The site on this Campylobacterota phosphohistidine phosphatase posed a mixed chemical problem: a patch of aromatic and methionine side chains lay among lysines and arginines, so a binder had to cover nonpolar surface while accommodating positive charge. All structures and binding changes here came from computer prediction, with nothing measured at the bench.

Target sequence: MQLLFIRHAKALSREEWQEDDLLRPLSKDGIKKAKLFFKKFPLMFQIDVIVSSKAVRAVQTAKLLQEVYPNAKYYETSRLNPGATPLKYEEMIERFRSYQNVAFIGHEPDISQTISHLIGCEEANILIKKGSVTQLQGDHIFELTGMIYPKLLRNLEC

Starting minibinder, 77 residues: SGTITSEQLQEFVQRIAENEGNESLDEIAQEFLEEHPDISQDDLIQLLLKIEDALDENPAALADTFAKVFQEILNAQ

Folding the sequences together gives this model.
């Protein structure tokens, strides 16, 4: 199966948002950049199901992804909220194993810790930028097969 | 259709309650789908996610958690 780990797009800063952190939304700049980035995803990825953290910034990112994949199944779970462990992600991977192409929208450091665990590392030094996508492929043993930052694709706009 | 009935939902909830930790929620769900081929896998996945969200919110109130999940499923149909 293919796994895509997507870190939510740029949110409002802590100075701009003084309410519950789980309600902290994406910035206007974060929305604009995520739309442009996800527009290119069908050239690179198939997505059958989208599974998001229930944090508002993650839901907003996942909804922008769903606009480009209108036929993908869509789910939200508090199990992927900030602080999600590799075990929580493994439980979700098993639940969605019948799907070939699964995308998770989550948070740092949860995503980098989960990727390290899945590829057989104790703690890999992996930089997961906001709005980025990391691709793993495998069955019970996964290999990191790609990582794309939004800014790396800006030179593909002609 | 693939819509879970109230009787099927009660049966599923009863299996979880009687499990005593012997099987995972996913194992229970797989067995349930085999016995109820009219239920879609997507509906059962959504049910599992709602149960987990409710248990995480209030882990001490298992009966209230199942009642809340049951009402949410019926309202969504």

The binder's third helix laid Ile45 and Leu49 on the patch around target Tyr75, while its Asp42, Glu52, Asp53 and Asp56 paired with the surrounding basic residues. This was the first reference, the best design so far, on which mutations were made and judged.

Design 1 combined D26N, where the second-helix aspartate formed a salt bridge with target Arg95, and A60G, in a loop off the interface. Predicted affinity rose, and this became the reference. Asn26 hydrogen-bonded to the target's Glu91 backbone and to Arg95, against which it also packed. An amide can donate hydrogen bonds as a carboxylate cannot, which may have outweighed the loss of binder Glu52's salt bridge to target Arg79.

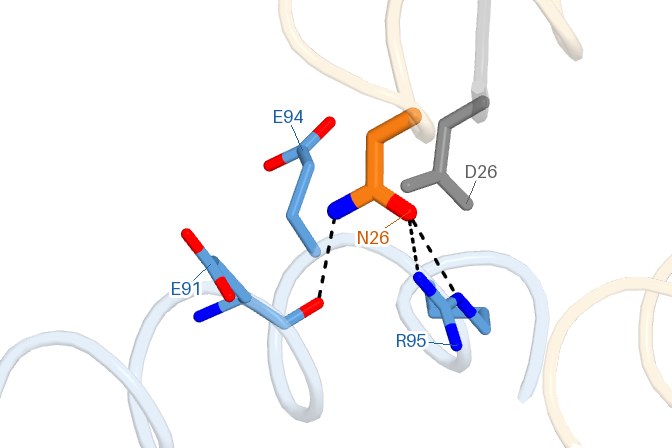
D26N beside target Glu91, Glu94 and Arg95, with the old side chain gray, the new one orange and target residues blue. Here and below, any dashes link polar atoms that lie close in one sampled model; some don't hold up in repeat predictions, and the text doesn't count them.

Design 2 carried D42N and D56R. Asp42 had bonded to target Lys73 and Tyr99, and Asp56 to target Ser78 and Arg79. Computed binding went down sharply, and no reliable complex emerged. Removing acids and placing an arginine near target Arg79 probably spoiled the charge match.

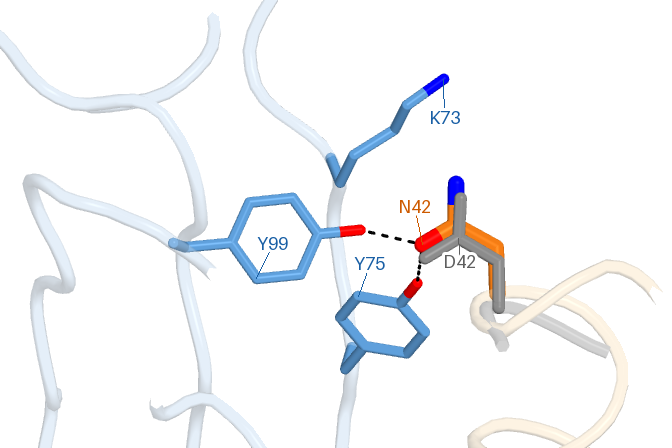
D42N with target Lys73, Tyr75 and Tyr99.

Design 3 introduced V13I, N22K and L25N; of the old residues, only Leu25 grazed the target, at Arg95. The set was predicted to boost binding and was kept. Asn25 lightly touched target Arg79 and Arg95, binder Glu52 regained its bridge to Arg79, and binder Leu49 added packing on target Thr77 and Arg95, although Asp56 lost its bond to target Ser78. Better seating of the third helix may have been responsible.

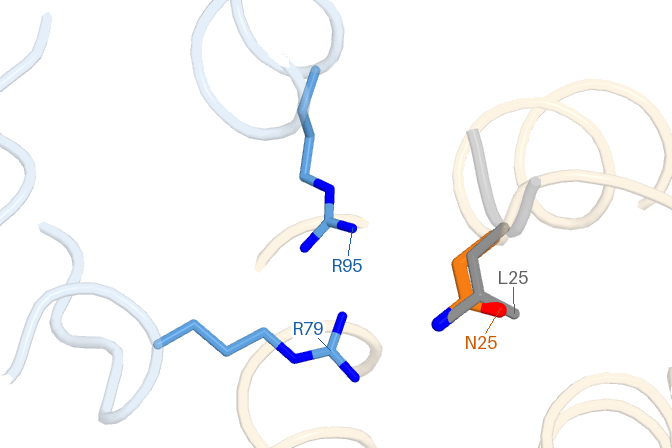
L25N near target Arg79 and Arg95.

Design 4 made Q30R, K50W and I73V, all at positions without lasting target contact. Predicted affinity was higher, and all three passed into the reference. The interface contacts were unchanged and offered no explanation.

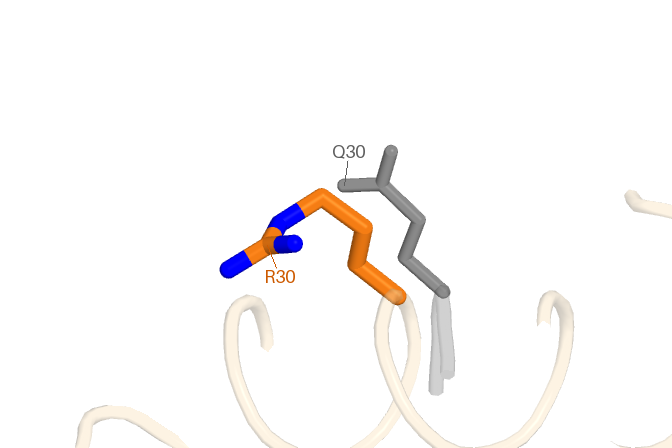
Q30R, with no target residue near enough to draw.

Design 5 combined L48Y, L49N, E52L and D56E. Leu48 had rested on target Arg95 and Leu49 on target Tyr75, Thr77 and Met92; both acids paired with target Arg79, and Glu52 also with Arg95. Predicted affinity fell steeply, leaving no trustworthy pose. A polar residue on the nonpolar patch and a leucine between arginines likely mismatched both surfaces.

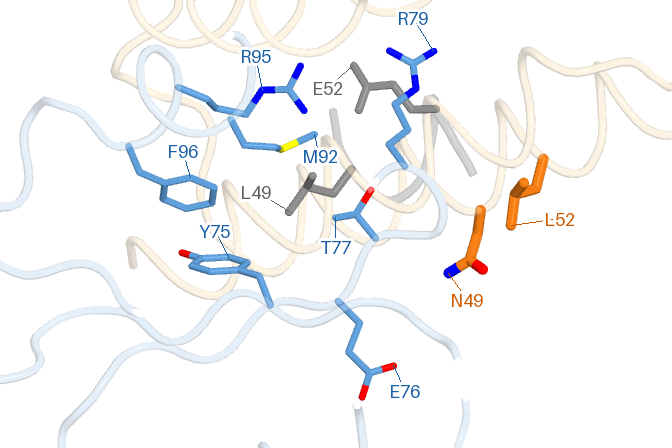
L49N and E52L laid onto the earlier pose, by target Tyr75, Arg79, Met92 and Arg95.

Design 6 tested I45L, Q46L and E52I. Ile45 had packed against target Tyr75, Arg95 and Phe96, Gln46 against Tyr75, and Glu52 had bridged the two target arginines. Computed binding dropped far below the reference, and the binder could not be placed with confidence. Losing the glutamate's charge was a plausible cause, though not an isolated one.

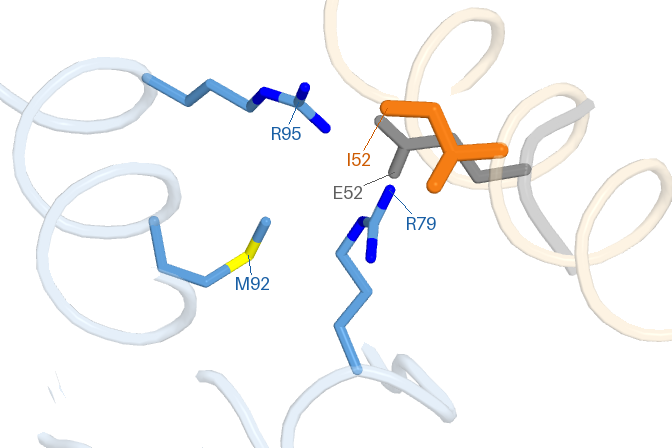
E52I among target Arg79, Met92 and Arg95.

Design 7 brought Q41L, L49Y and D53T. Gln41 had brushed target Ser98, Leu49 sat on the patch, and Asp53 held a salt bridge to target Lys54 and hydrogen bonds to Ser78. Predicted affinity was much lower, with no dependable pose. Threonine could not supply that salt bridge, and tyrosine may have crowded the patch.

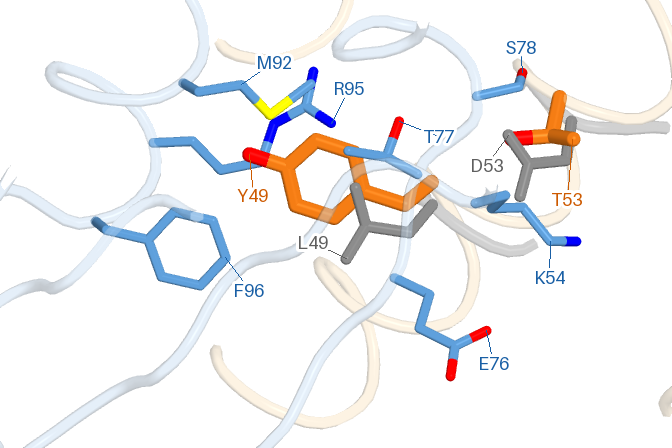
L49Y and D53T laid onto the earlier pose, near target Lys54, Ser78 and Met92.

Design 8 used Q46W, L49W and D53Y, replacing two residues lying on target Tyr75 and the partner of target Lys54. These were predicted to diminish binding greatly, and the binding mode was uncertain. Three large rings probably did not fit where smaller side chains had.

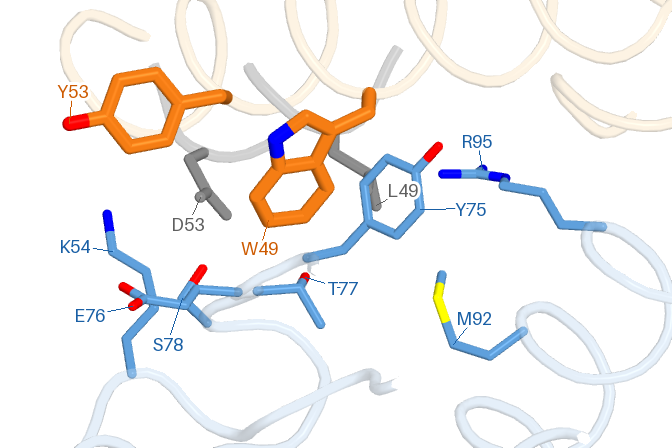
L49W and D53Y facing target Lys54, Tyr75, Ser78 and Met92.

Design 9 joined S40P and L55M, both off the interface, with Q41N and Q46N, whose glutamines had grazed target Ser98 and packed on target Tyr75, respectively. Computed binding went down heavily. Asn41 still grazed Ser98, but the shorter Asn46 hardly reached Tyr75. Lost packing may have mattered, as may changes to the helix itself, since asparagine favors helices less than glutamine does.

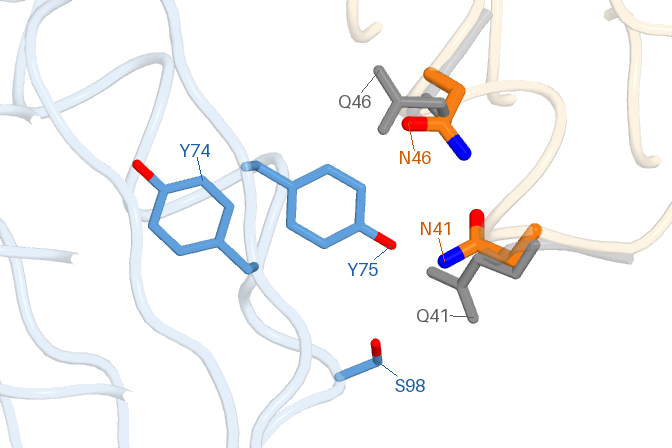
Q46N and Q41N with target Tyr74, Tyr75 and Ser98.

Design 10 comprised Q46T, L48Y and D53Q, at positions that had engaged target Tyr75, Arg95, and Lys54 with Ser78, respectively. Predicted affinity plunged, and no credible complex formed. Neutralizing binder Asp53 was one likely cost, inseparable here from the packing changes.

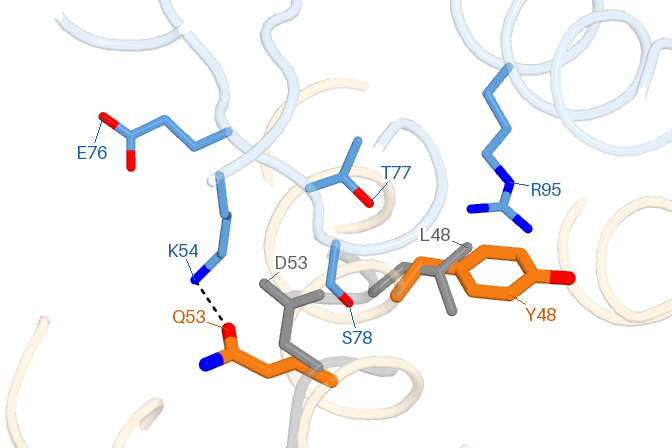
D53Q and L48Y beside target Lys54, Ser78 and Arg95.

Design 11 made N26K, Q41T, L49S and E52D. The old residues had met, in order, the target's Glu91 and Arg95, its Ser98, its nonpolar patch and its arginine pair. Predicted affinity was far lower, without a settled pose. Serine presumably left the patch uncovered, while lysine brought positive charge toward target Arg95.

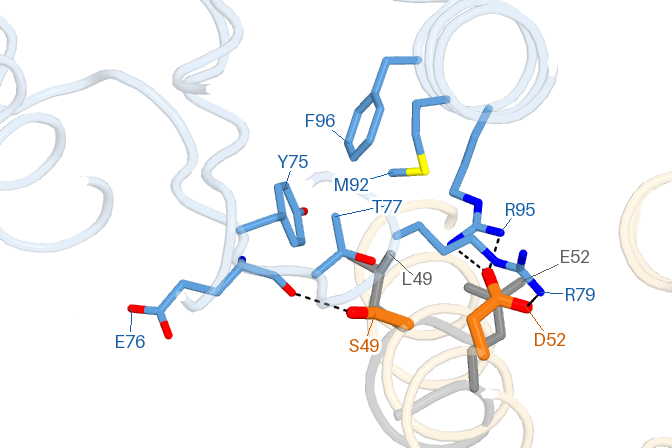
L49S and E52D near target Tyr75, Arg79, Met92 and Arg95.

Design 12 paired L9I and L74K, both away from the target, with D56A, at a salt bridge to target Arg79. Computed binding stayed about level, and the reference was retained. Ala56 only brushed target Ser78, which suggested that this bridge was dispensable.

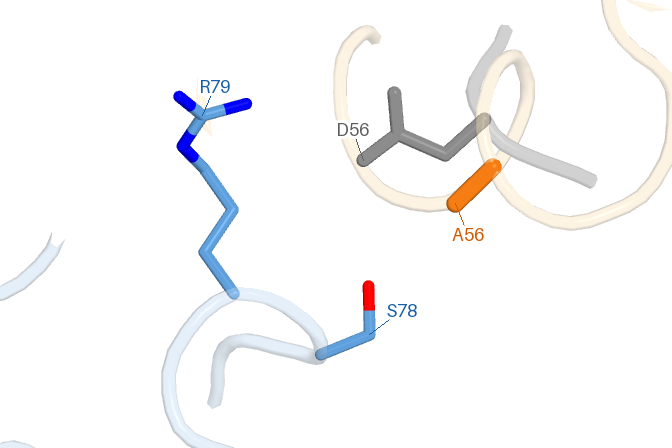
D56A by target Ser78 and Arg79.

Design 13 introduced Q41W, L48F, L49F and D56I, where the old residues had touched the target's Ser98, Arg95, nonpolar patch and Arg79, respectively. Predicted affinity fell a long way. Trp41 and Phe48 lay against target Arg95 and Phe49 reached target Phe96, but binder Asp42 lost its bridge to target Lys73 and Ile45 its packing on Arg95. The added bulk seemed to make contacts at the expense of existing ones.

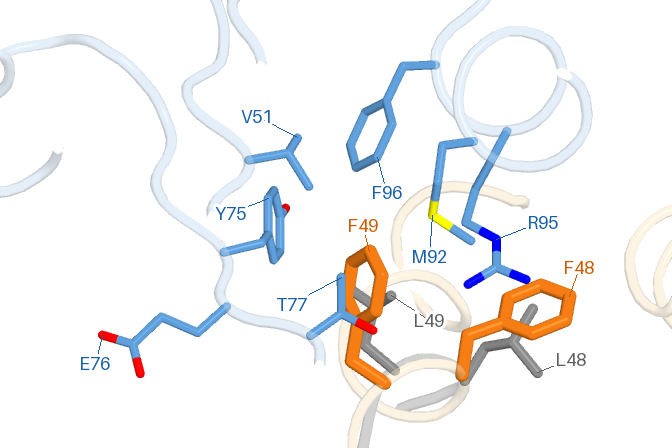
L49F and L48F against target Tyr75, Met92, Arg95 and Phe96.

Design 14 carried D42N, I45L and D56H, altering the partners of target Lys73 and Arg79 and the isoleucine on the patch. The trio was predicted to diminish binding severely. Leu45 kept the same neighbors, His56 packed on target Ser78, and Asn42 held target Tyr99 but lost Lys73. Since Ala56 had been tolerated, the missing Lys73 bridge was a likelier cause than the missing Arg79 one, though side-chain shape could also have counted.

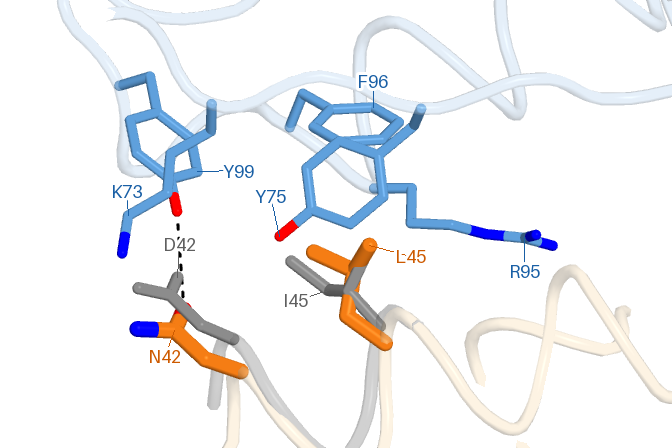
I45L and D42N with target Lys73, Tyr75, Phe96 and Tyr99.

Design 15 made E20G, L47Y, K68I and E72K, none at a position in steady contact with the target. Computed binding went up, making this the reference. The new residues also stayed off the interface, so contacts did not account for the gain.

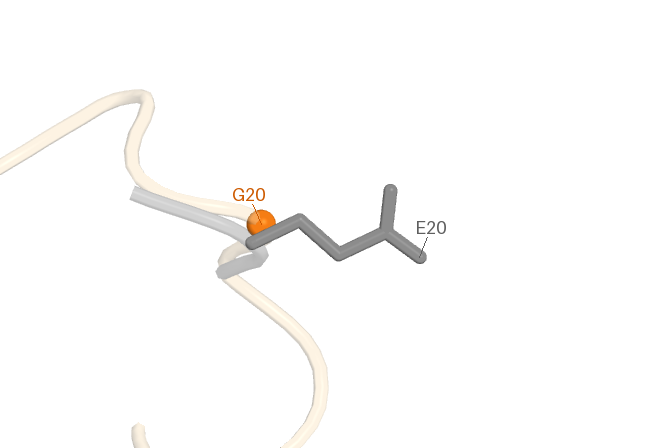
E20G, with no target residue close enough to show.

Design 16 combined N26D, L33K and D56A. Asn26 had bonded to target Glu91 and Arg95, Asp56 to target Arg79, and Leu33 had no target partner. Predicted affinity was lower. Asp26 recovered its salt bridge with Arg95 but lost the Glu91 backbone bond. Read with designs 1 and 12, this pointed toward a preference for the amide, although L33K was never tested alone.

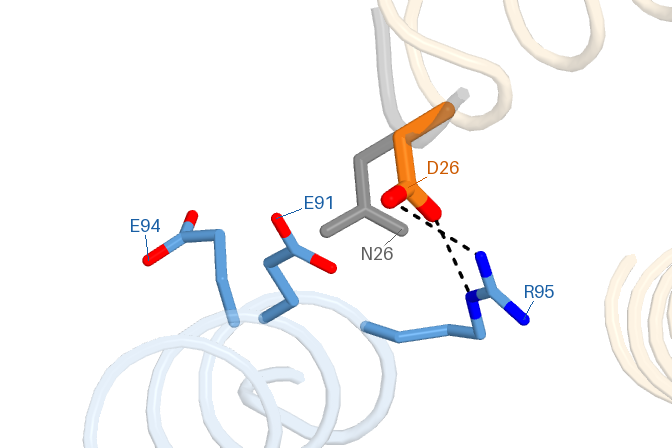
N26D beside target Glu91, Glu94 and Arg95.

Design 17 tested R30L, I45V, L48E and E52F. Arg30 had grazed target Glu94, and the other three all contacted target Arg95. Computed binding went down steeply. Glu48 now paired with Arg95 and Phe52 packed on both target arginines, but Val45 no longer reached Arg95 and binder Asn26 lost its hydrogen bonds. Moving the acid one helical turn apparently could not reproduce the original network.

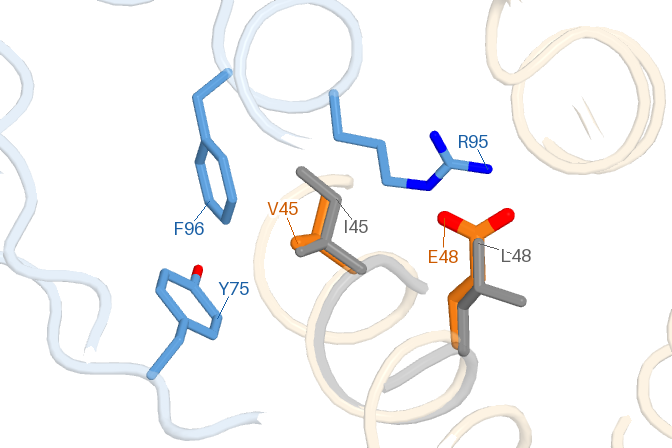
I45V and L48E near target Tyr75, Arg95 and Phe96.

Design 18 made E52D and D53H, at the acids serving the target's arginine pair and its Lys54 and Ser78. Predicted affinity was much lower. Asp52 kept its salt bridges, whereas His53 retained a hydrogen bond to target Ser78 but lost both the bond to that residue's backbone and the salt bridge to target Lys54. This implicated binder position 53, without excluding a cost from the shorter acid at 52.

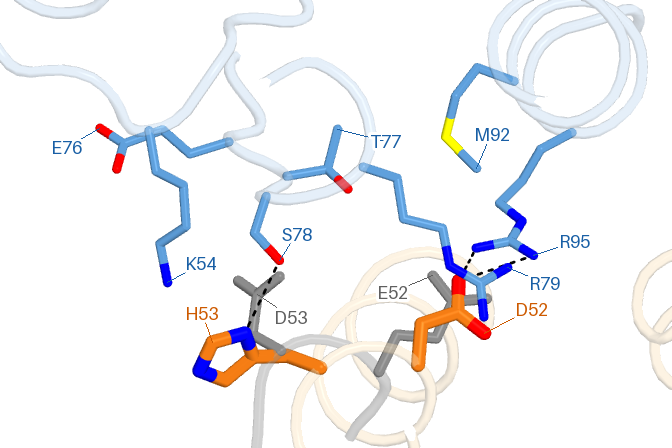
E52D and D53H with target Lys54, Ser78, Arg79 and Arg95.

Design 15 was the best overall, with predicted affinity far above the start. It carried its own mutations and those of designs 1, 3 and 4.

Final sequence: SGTITSEQLQEFIQRIAENGGKESNNEIAREFLEEHPDISQDDLIQYLLWIEDALDENPGALADTFAIVFQKVLNAQ

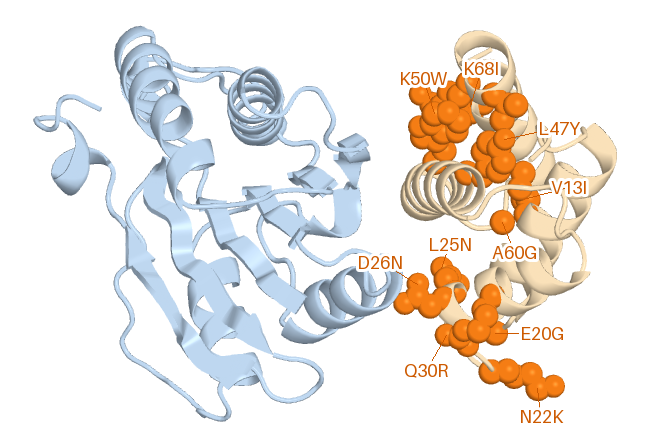
The final complex, with the target pale blue, the binder pale orange and side chains differing from the start as orange spheres.

The predictions favored a helix with moderately sized aliphatic side chains, Ile45 and Leu49, on the target's Tyr75, Met92 and Phe96 patch, flanked by Gln46 on Tyr75 and Leu48 on Arg95. Around these they favored binder acids: Asp42 for target Lys73, Glu52 for Arg79 and Arg95, and Asp53 for Lys54 and Ser78. An amide at binder position 26 appeared to suit the target's Glu91 backbone, while the acid at 56 seemed optional. Because mutations came in groups, these assignments remained inferences. Every predicted gain left the third helix's contact residues intact; the changes to avoid were those that neutralized the acids at 42, 52 or 53, shortened Gln46, made position 49 polar, or loaded the binding face with aromatic rings.